Fitting a nanobody to a RelE/ParE family toxin

An arginine stood out on the surface of this target, a type II toxin-antitoxin system RelE/ParE family toxin from an unclassified Sphingopyxis. Its long, positively charged side chain extended from a loop, in a site that also offered exposed leucines, prolines and acidic residues. The binder was a 120-residue nanobody. Every structure here, and every gain, loss or tie, came from computation rather than measurement.

Target sequence: MTTASRPCGAKSRRASTVARPARSTGTASWNESSAPKAMRNITVRPAAEADIDNAADYTIEQWGIEQARHYIGDIRRAIERLAMDGLRHPKEADVLPGLRRARSGHHFIFYLIDDEQVDVIRVLHERRDATRQLKG

Starting nanobody: QVQLQESGGGSVQAGGSLRLSCVASGSFFRIVSSDWYRQAPGKQRELVAGIIPGLPPDYGDFVKGRFTISRDNAKNTVYLQMDSLKPEDTAVYYCAAFAYRGGGRYRRYWGHGTQVTVSS

Co-folded model of the target and the binder:
Amino acid sequence: MTTASRPCGAKSRRASTVARPARSTGTASWNESSAPKAMRNITVRPAAEADIDNAADYTIEQWGIEQARHYIGDIRRAIERLAMDGLRHPKEADVLPGLRRARSGHHFIFYLIDDEQVDVIRVLHERRDATRQLKG
Amino acid sequence: QVQLQESGGGSVQAGGSLRLSCVASGSFFRIVSSDWYRQAPGKQRELVAGIIPGLPPDYGDFVKGRFTISRDNAKNTVYLQMDSLKPEDTAVYYCAAFAYRGGGRYRRYWGHGTQVTVSS
Repeated sequence: MTTASRPCGAKSRRASTVARPARSTGTASWNESSAPKAMRNITVRPAAEADIDNAADYTIEQWGIEQARHYIGDIRRAIERLAMDGLRHPKEADVLPGLRRARSGHHFIFYLIDDEQVDVIRVLHERRDATRQLKG
Repeated sequence: QVQLQESGGGSVQAGGSLRLSCVASGSFFRIVSSDWYRQAPGKQRELVAGIIPGLPPDYGDFVKGRFTISRDNAKNTVYLQMDSLKPEDTAVYYCAAFAYRGGGRYRRYWGHGTQVTVSS
């Protein structure tokens, strides 16, 4: 959703809001009401794009192009939703610190997330061992 | 706070080489990923290369074997060796790191960027 095409130099956003610990002082209601509505930028790493292509090829072969369009579309929509709901999904700290996963169909979307960006690392079938795949 | 400082940018003729470096310093428990991005005027920022320990490096499709990312964990330094440079590689190159800060907190940090200019 965000079209942050402007080169910002990451430093400028750091100086503004993040350095203010007073926001953590228990005025919880205003934190909720002042939370930014802006969605995070999404980067899908080349390895994750290849994973999605492989899933598409498999689904086409087994179920045809219309089912593949639907299935891959669901994966893409789940990735896009991470810009807003990415902190709601389970952590996978034992695999990689900071890693989370979100399910779409029979695949897990593995990603890193902070306030500004979602970084999709891999998209792996539920039967693949994420530890071995993410360990290389 | 984590600070990232890039170096090694500059001007070079097409076909030439540059080696970018990025040193991470500051207060953190662990760097989870180390990445290089670039942004040319009028274009969106794009991933050039990235390293997550234990995984093979990722490279953007445009790299086509010309660049190599590497990391020296002892020095908290990530490198980008750029060979066979083309004018379309002209951009500001940014170092980025996703870091664990303790207490379940993670954050991506960015360097200031270093200009790479490749002339024909």

Numbering is sequential along each chain and follows no antibody scheme. That arginine, the toxin's Arg45, began in a salt bridge with the nanobody's Asp35. The nanobody's CDR1 loop covered the toxin's Leu96 and Pro97, CDR2 reached Pro46, Ala47, Ile121 and Leu134, and CDR3 lay along the stretch from Leu112 to Asp119. All mutations were in the nanobody, and each design was built on and compared with the current lead, initially the starting sequence.

Phe98Trp, in CDR3, was predicted to be tolerated, with no real gain, and the lead was unchanged. The phenylalanine had rested against the toxin's Leu112 and Ile113. The larger indole also reached Asp114 and Gln117 and donated a hydrogen bond to Asp119. However, the nanobody shifted, its Arg108 lost a salt bridge to Asp119, and its Tyr37 lost a hydrogen bond to Gln117. The gains and losses may have cancelled.

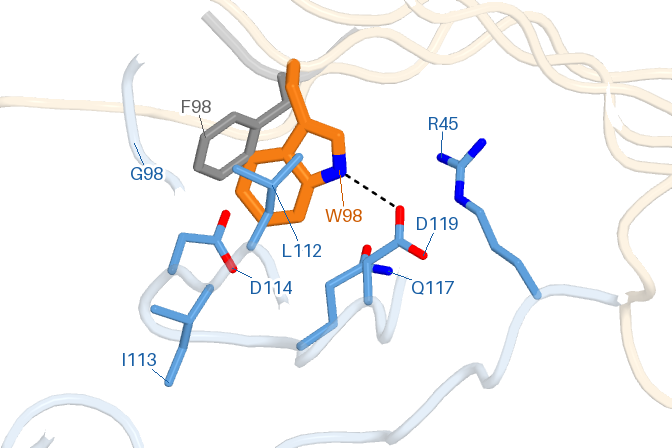
Phe98Trp near the toxin's Leu112, Ile113 and Asp119, with the old side chain gray, the new one orange and target residues blue. Each close-up shows one of several predicted models, with close polar atoms joined by dashes; the description keeps to bonds found in a majority of the models.

The combination of Val32Phe, Ile51Glu and Tyr106Asn scored far below the lead. Val32 in CDR1 had nestled against the toxin's Leu96, Pro97 and Leu112, Ile51 in CDR2 had grazed Arg45, and Tyr106 in CDR3 had covered Pro97 and Gly98. The mutant could not be placed reliably, so crowding by the phenylalanine and loss of the tyrosine ring remained only possible explanations.

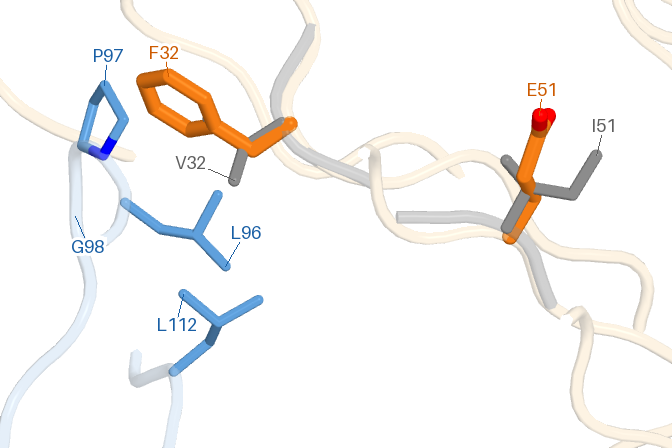
Val32Phe and Ile51Glu, with the toxin's Leu96, Pro97 and Leu112.

Ser33Arg in CDR1 with Tyr59Phe in CDR2 gave a much poorer predicted binder, with no trustworthy binding mode. Ser33 had sat at the edge of the toxin's Arg45 and Leu112, and Tyr59 had brushed Pro46. A bulky positive side chain so near Arg45 could be repelled, though the two mutations were not separated.

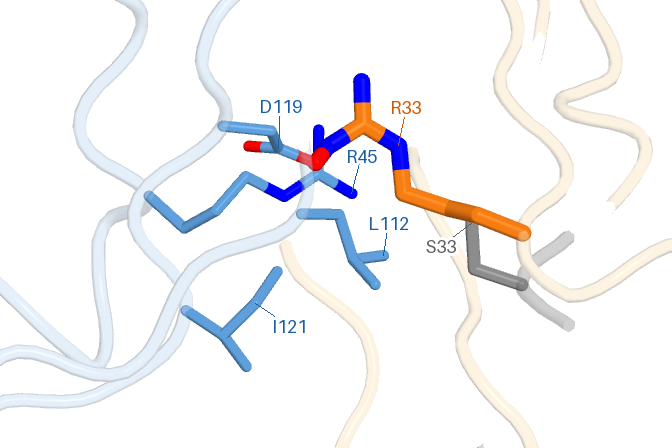
Ser33Arg beside the toxin's Arg45 and Leu112.

A design carrying Gly54Asp, Phe98Trp and Tyr106Phe outperformed the lead in silico and replaced it. Trp98 again made its broad contact and its hydrogen bond to the toxin's Asp119. Phe106, lacking the hydroxyl, gave up a hydrogen bond to the target's Gly98 backbone and traded Pro97 for Leu112, a good nonpolar partner. Asp54 in CDR2, like the glycine before it, only skimmed Lys135 and Gly136. As the nanobody resettled, its Ser33 hydrogen-bonded to Arg45 and its framework Leu47 met Pro46. Since Trp98 alone had been neutral, the gain presumably needed at least one of the other mutations.

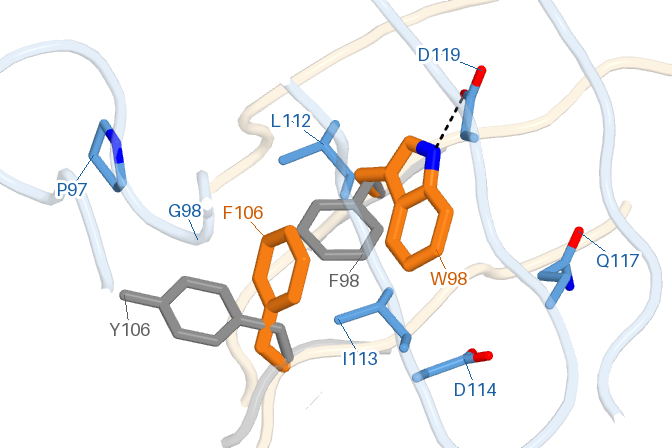
Phe98Trp and Tyr106Phe near the toxin's Gly98, Leu112 and Asp119, with the old binder overlaid on the new pose.

Arg107Lys scored level with the new lead and was not kept. This CDR3 arginine had only grazed the toxin's Asp114, while the lysine lay more firmly against it. Both offered a positive charge beside an acid, which may explain the tie.

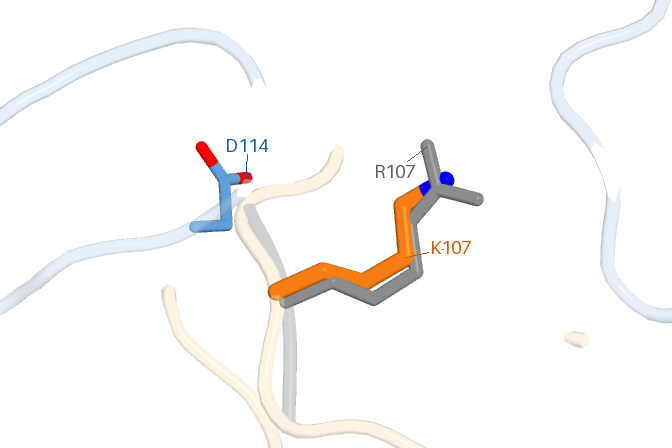
Arg107Lys beside the toxin's Asp114, with the old binder overlaid on the new pose.

Tyr100Thr, also in CDR3, made little difference in silico, so the lead stood. The tyrosine had leaned on the toxin's Pro97, whereas the short threonine made no consistent contact. That ring contact apparently contributed little.

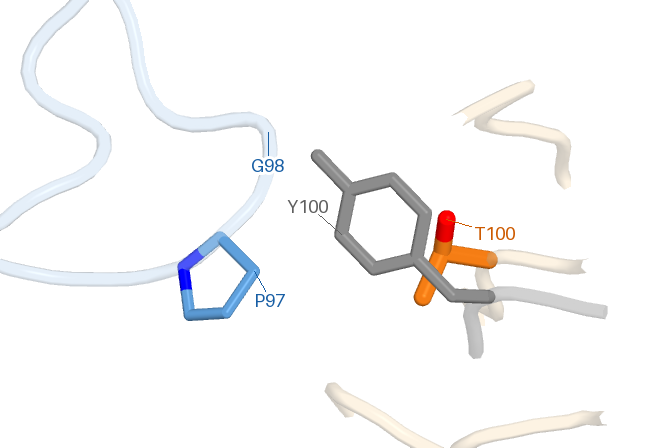
Tyr100Thr near the toxin's Pro97 and Gly98.

Together, Gly50Ser, Ile52Tyr and Tyr100Thr were predicted to be tolerated, without displacing the lead. In CDR2, Ser50 and Tyr52 both hydrogen-bonded to the toxin's Arg45, which Gly50 had merely brushed. Tyr52 kept the isoleucine's contact with Ile121 but lost Leu96, and Thr100 again stayed clear of the target. The nanobody also shifted, moving its Phe106 from Leu112 to Pro97. Extra hydrogen bonds to an exposed arginine may earn little because they replace bonds to water.

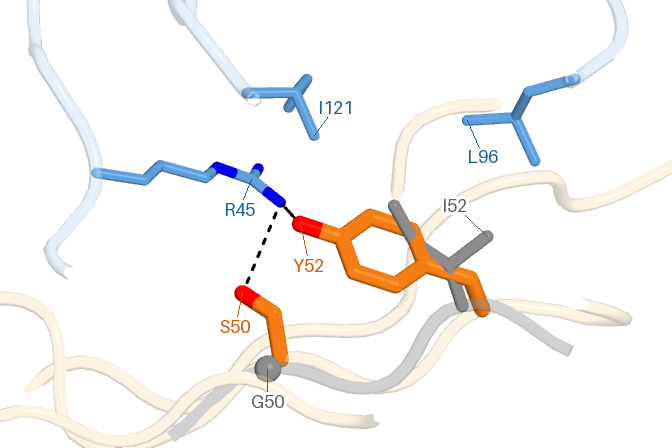
Ile52Tyr and Gly50Ser with the toxin's Arg45, Leu96 and Ile121.

Tyr100Ile scored about the same as the lead and was set aside. Like threonine, isoleucine failed to hold the tyrosine's contact with the toxin's Pro97. Polar and nonpolar replacements fared alike, again suggesting that this contact was dispensable.

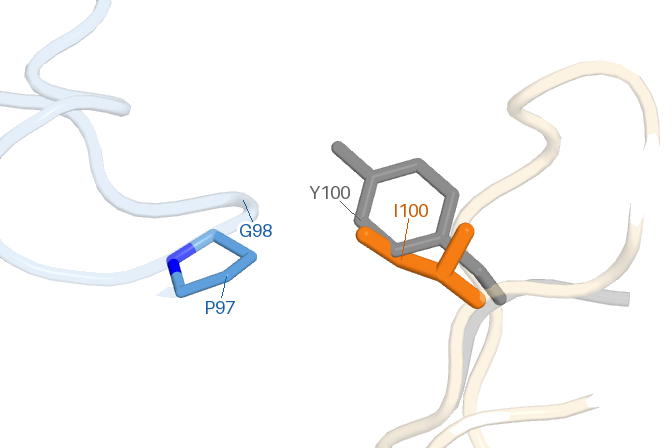
Tyr100Ile near the toxin's Pro97 and Gly98.

With Tyr59Asn, Tyr100Arg and Phe106Tyr, the design underperformed badly in silico. Asn59 still just brushed the toxin's Pro46, and Arg100 left Pro97 without finding another partner. The restored Tyr106 exchanged Leu112 for Pro97, and the nanobody's Leu47 came away from Pro46. Lost nonpolar contact may have mattered, but no single mutation could be blamed.

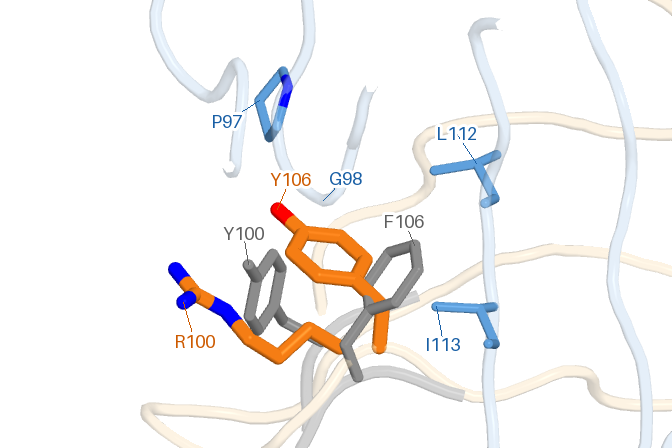
Phe106Tyr and Tyr100Arg near the toxin's Pro97, Gly98 and Leu112.

Asp58Tyr, Trp98Tyr and Tyr100Trp were predicted to be severely damaging as a set. Asp58 in CDR2 had fitted against the toxin's Pro46 and Ala47 and accepted a hydrogen bond from the Ala47 backbone. A bulky tyrosine would struggle to copy that, and the other mutations altered the rings facing Asp119 and Pro97. No dependable complex emerged to show which mattered.

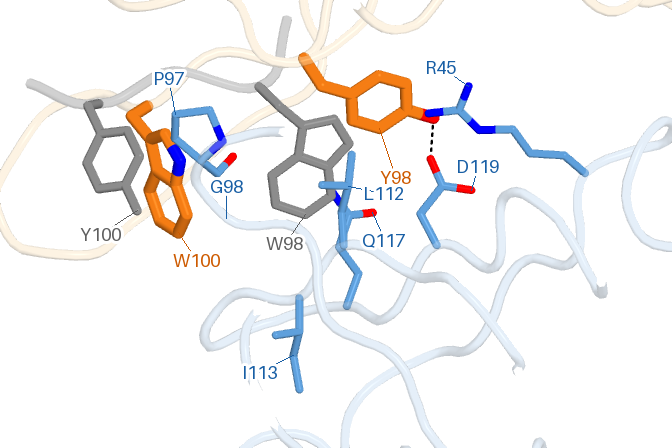
Trp98Tyr and Tyr100Trp with the toxin's Pro97, Leu112 and Asp119.

Pro53Ser produced a better predicted binder, which became the current lead. The CDR2 proline had made no lasting contact, while the serine lightly touched the toxin's Leu96 and Lys135. The nanobody's neighboring Ile52 gained contact with Arg45, although its Ser33 lost the hydrogen bond to that arginine and its Leu55 left Lys135. Such modest changes did not clearly explain the gain, but removing the rigid proline may have let the loop settle more comfortably.

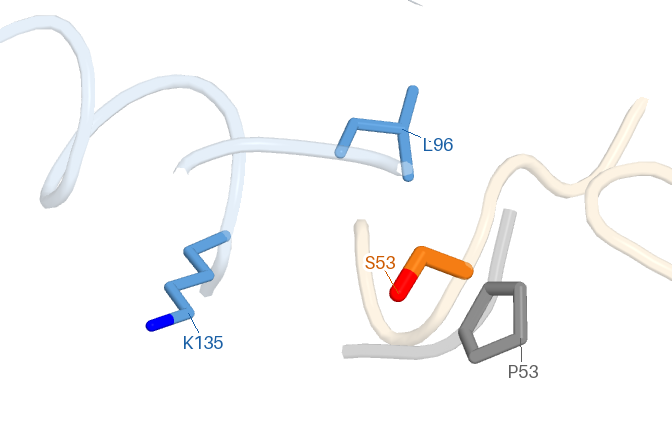
Pro53Ser beside the toxin's Leu96 and Lys135.

The CDR3 mutations Tyr100Asp, Phe106Tyr and Arg108Glu scored far below that lead. Arg108 had formed a salt bridge with the toxin's Asp119 and a hydrogen bond with Gln117. Glutamate lost both and put a negative charge near Asp119, keeping only the backbone hydrogen bond to Asp114. The nanobody shifted, Tyr106 again swapped Leu112 for Pro97, and Asp100 had no stable partner. Charge repulsion was a plausible contributor.

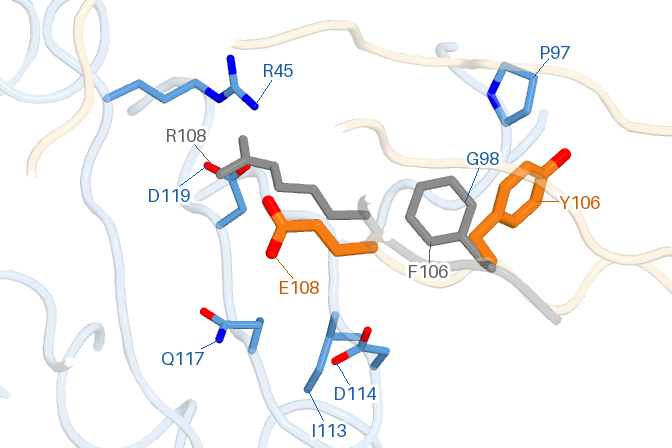
Arg108Glu and Phe106Tyr with the toxin's Pro97, Gln117 and Asp119.

Tyr59Gln paired with Phe106Gly underperformed the lead in silico. Gln59 kept the same faint contact with the toxin's Pro46. Gly106 had no ring to lay against Gly98 and Leu112 and only skimmed Ile113 and Asp114, while the nanobody's Ile52 lost Leu96. The missing ring seemed the likelier cause, though it was not tested alone.

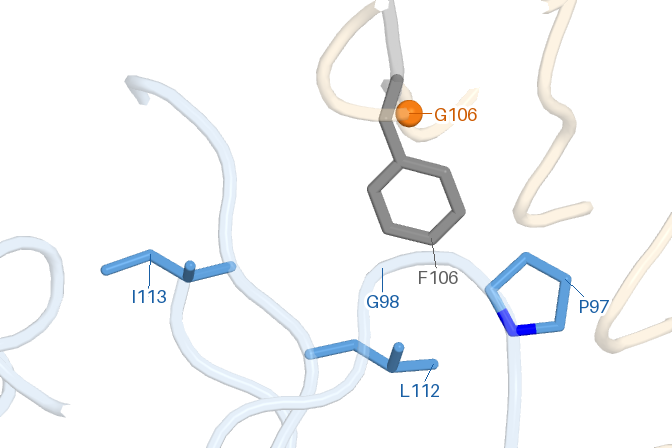
Phe106Gly near the toxin's Gly98, Leu112 and Ile113.

Ile52Val with Ala99Val was predicted to be advantageous, and this design took over as lead. The smaller Val52 still met the toxin's Arg45 and Ile121 but released Leu96, which the nanobody's Ser53 now contacted more fully. Position 99 in CDR3 made no regular contact as either alanine or valine. A snugger CDR2 fit or an indirect effect on CDR3 could have been responsible.

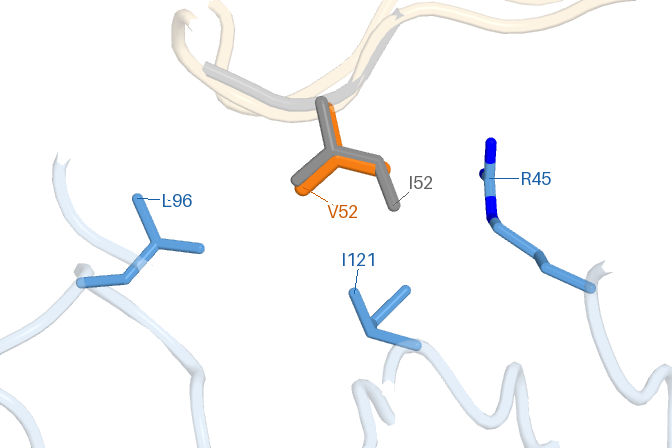
Ile52Val with the toxin's Arg45, Leu96 and Ile121, with the old binder overlaid on the new pose.

Leu55Thr and Arg108His scored on a par with the lead, which stayed in place. Thr55 in CDR2 preserved the leucine's contact with the toxin's Leu134. His108 retained the backbone hydrogen bond to Asp114 and still lay against Gln117, but lost the hydrogen bond to Gln117 and the salt bridge to Asp119. It also removed a positive charge from beside Arg45, perhaps offsetting those losses. The salt bridge therefore seemed optional.

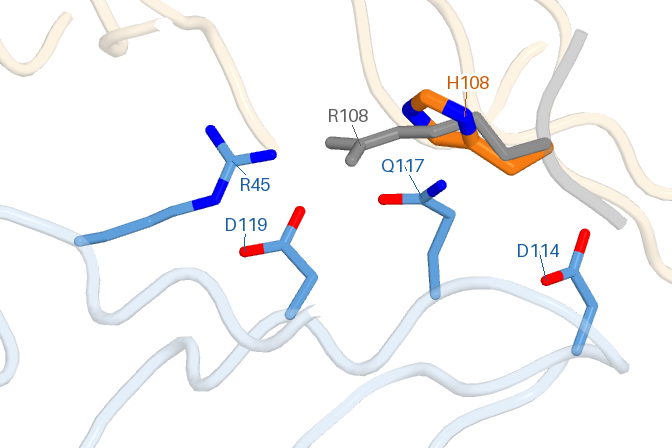
Arg108His among the toxin's Arg45, Asp114, Gln117 and Asp119.

Phe106Tyr combined with Arg107Met was a far poorer predicted binder. Tyr106 kept the contacts that Phe106 by then made with the toxin's Pro97, Gly98 and Leu112, and added a hydrogen bond to the Pro97 backbone. Met107 removed a positive charge and loosened the contact with Asp114, and the nanobody's Arg30 left Pro97. The contacts did not readily account for so large a drop, although every design restoring Tyr106 had now fared badly.

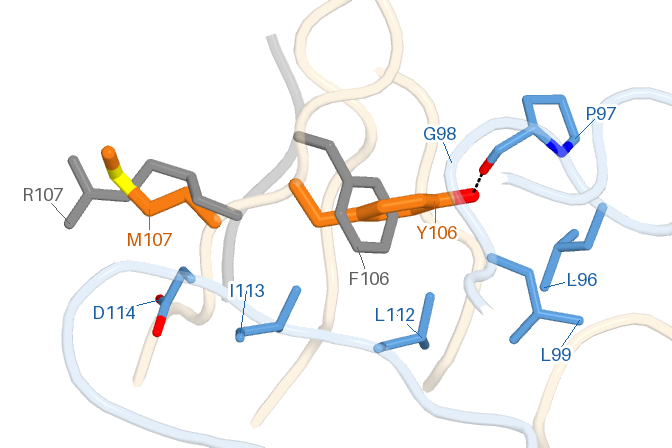
Phe106Tyr and Arg107Met with the toxin's Pro97, Leu112 and Asp114.

On its own, Trp98Ala was predicted to be damaging. Alanine lost the indole's entire footprint, from the toxin's Leu112 to the hydrogen bond with Asp119. The nanobody shifted, and its Val32, Phe106 and Arg107 each lost contact with part of the site. New backbone hydrogen bonds from its Gly103 and Gly104 to the target's Arg100 did not compensate. A large ring at position 98 appeared to help seat the whole interface.

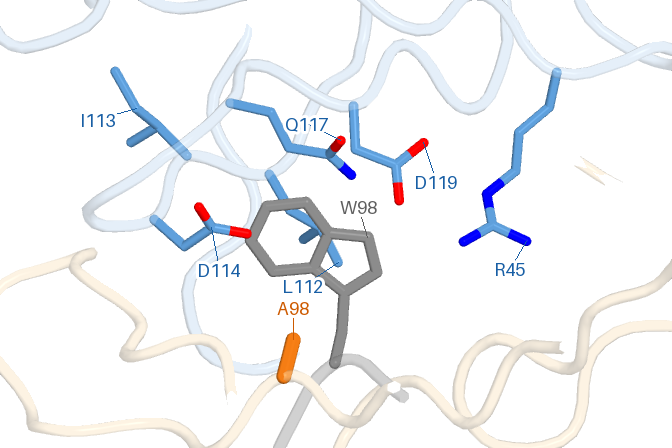
Trp98Ala facing the toxin's Leu112, Ile113, Gln117 and Asp119.

Arg30Phe, Ser53Asn and Asp58Ser together scored well below the lead, a large drop. Phe30 in CDR1 kept the arginine's contact with the toxin's Pro97, and Asn53 held Leu96 while adding a hydrogen bond to the Leu134 backbone. Ser58, however, lost the hydrogen bond to Ala47 and scarcely reached Pro46. That was the most visible loss, though its effect was not isolated.

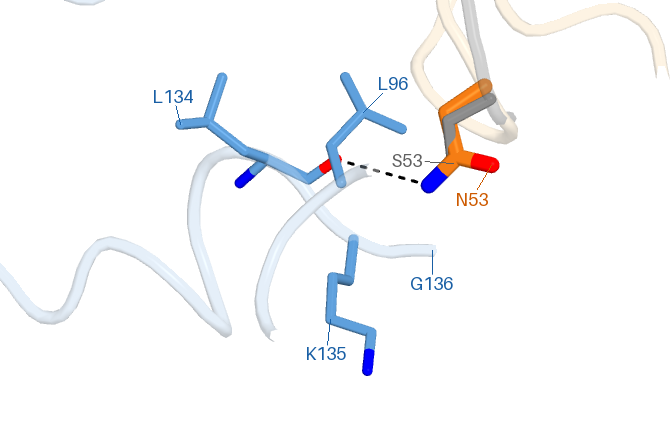
Ser53Asn near the toxin's Leu96 and Leu134.

The best design overall was thus the lead carrying Ile52Val, Pro53Ser, Gly54Asp, Phe98Trp, Ala99Val and Tyr106Phe. It far outperformed the starting nanobody in silico, and its interface was predicted with confidence.

Final nanobody: QVQLQESGGGSVQAGGSLRLSCVASGSFFRIVSSDWYRQAPGKQRELVAGIVSDLPPDYGDFVKGRFTISRDNAKNTVYLQMDSLKPEDTAVYYCAAWVYRGGGRFRRYWGHGTQVTVSS

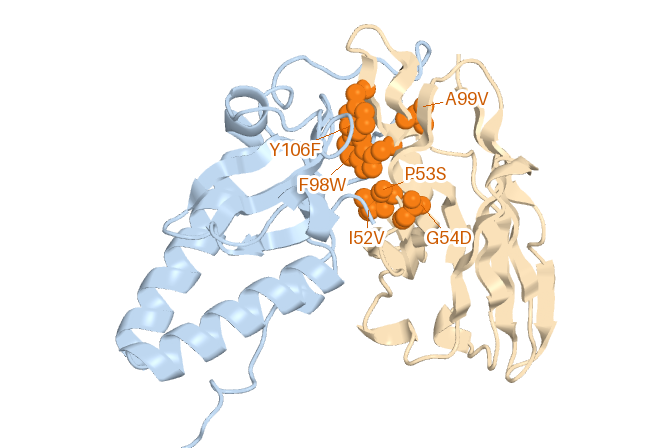
The final complex, with the toxin pale blue, the nanobody pale orange and the side chains that differ from the start shown as orange spheres.

For this toxin, the predictions favored a binder with two aromatic residues in CDR3: a large ring at 98 against the target's Leu112 and Ile113, and phenylalanine at 106 over its Pro97, Gly98 and Leu112. In CDR2 they favored compact residues, with Val52 against the target's Arg45 and Ile121, Ser53 beside Leu96, and Asp58 hydrogen-bonded to the Ala47 backbone. Every lead also kept the binder's Val32 on the Leu96 and Pro97 patch and its Asp35 for pairing with Arg45, though neither was tested alone. There was latitude for threonine or isoleucine at binder position 100, lysine at 107, and threonine at 55 together with histidine at 108.

The clearest things to avoid were stripping the ring from position 98 and keeping the proline at 53. Evidence from combined mutations also argued against bulk at 32 or 33, replacing Asp58, tyrosine or small residues at 106, and an acid at 108 facing the target's Asp119. Extra hydrogen bonds did not reliably improve predicted binding, and a well-seated nonpolar surface appeared to be the safer priority.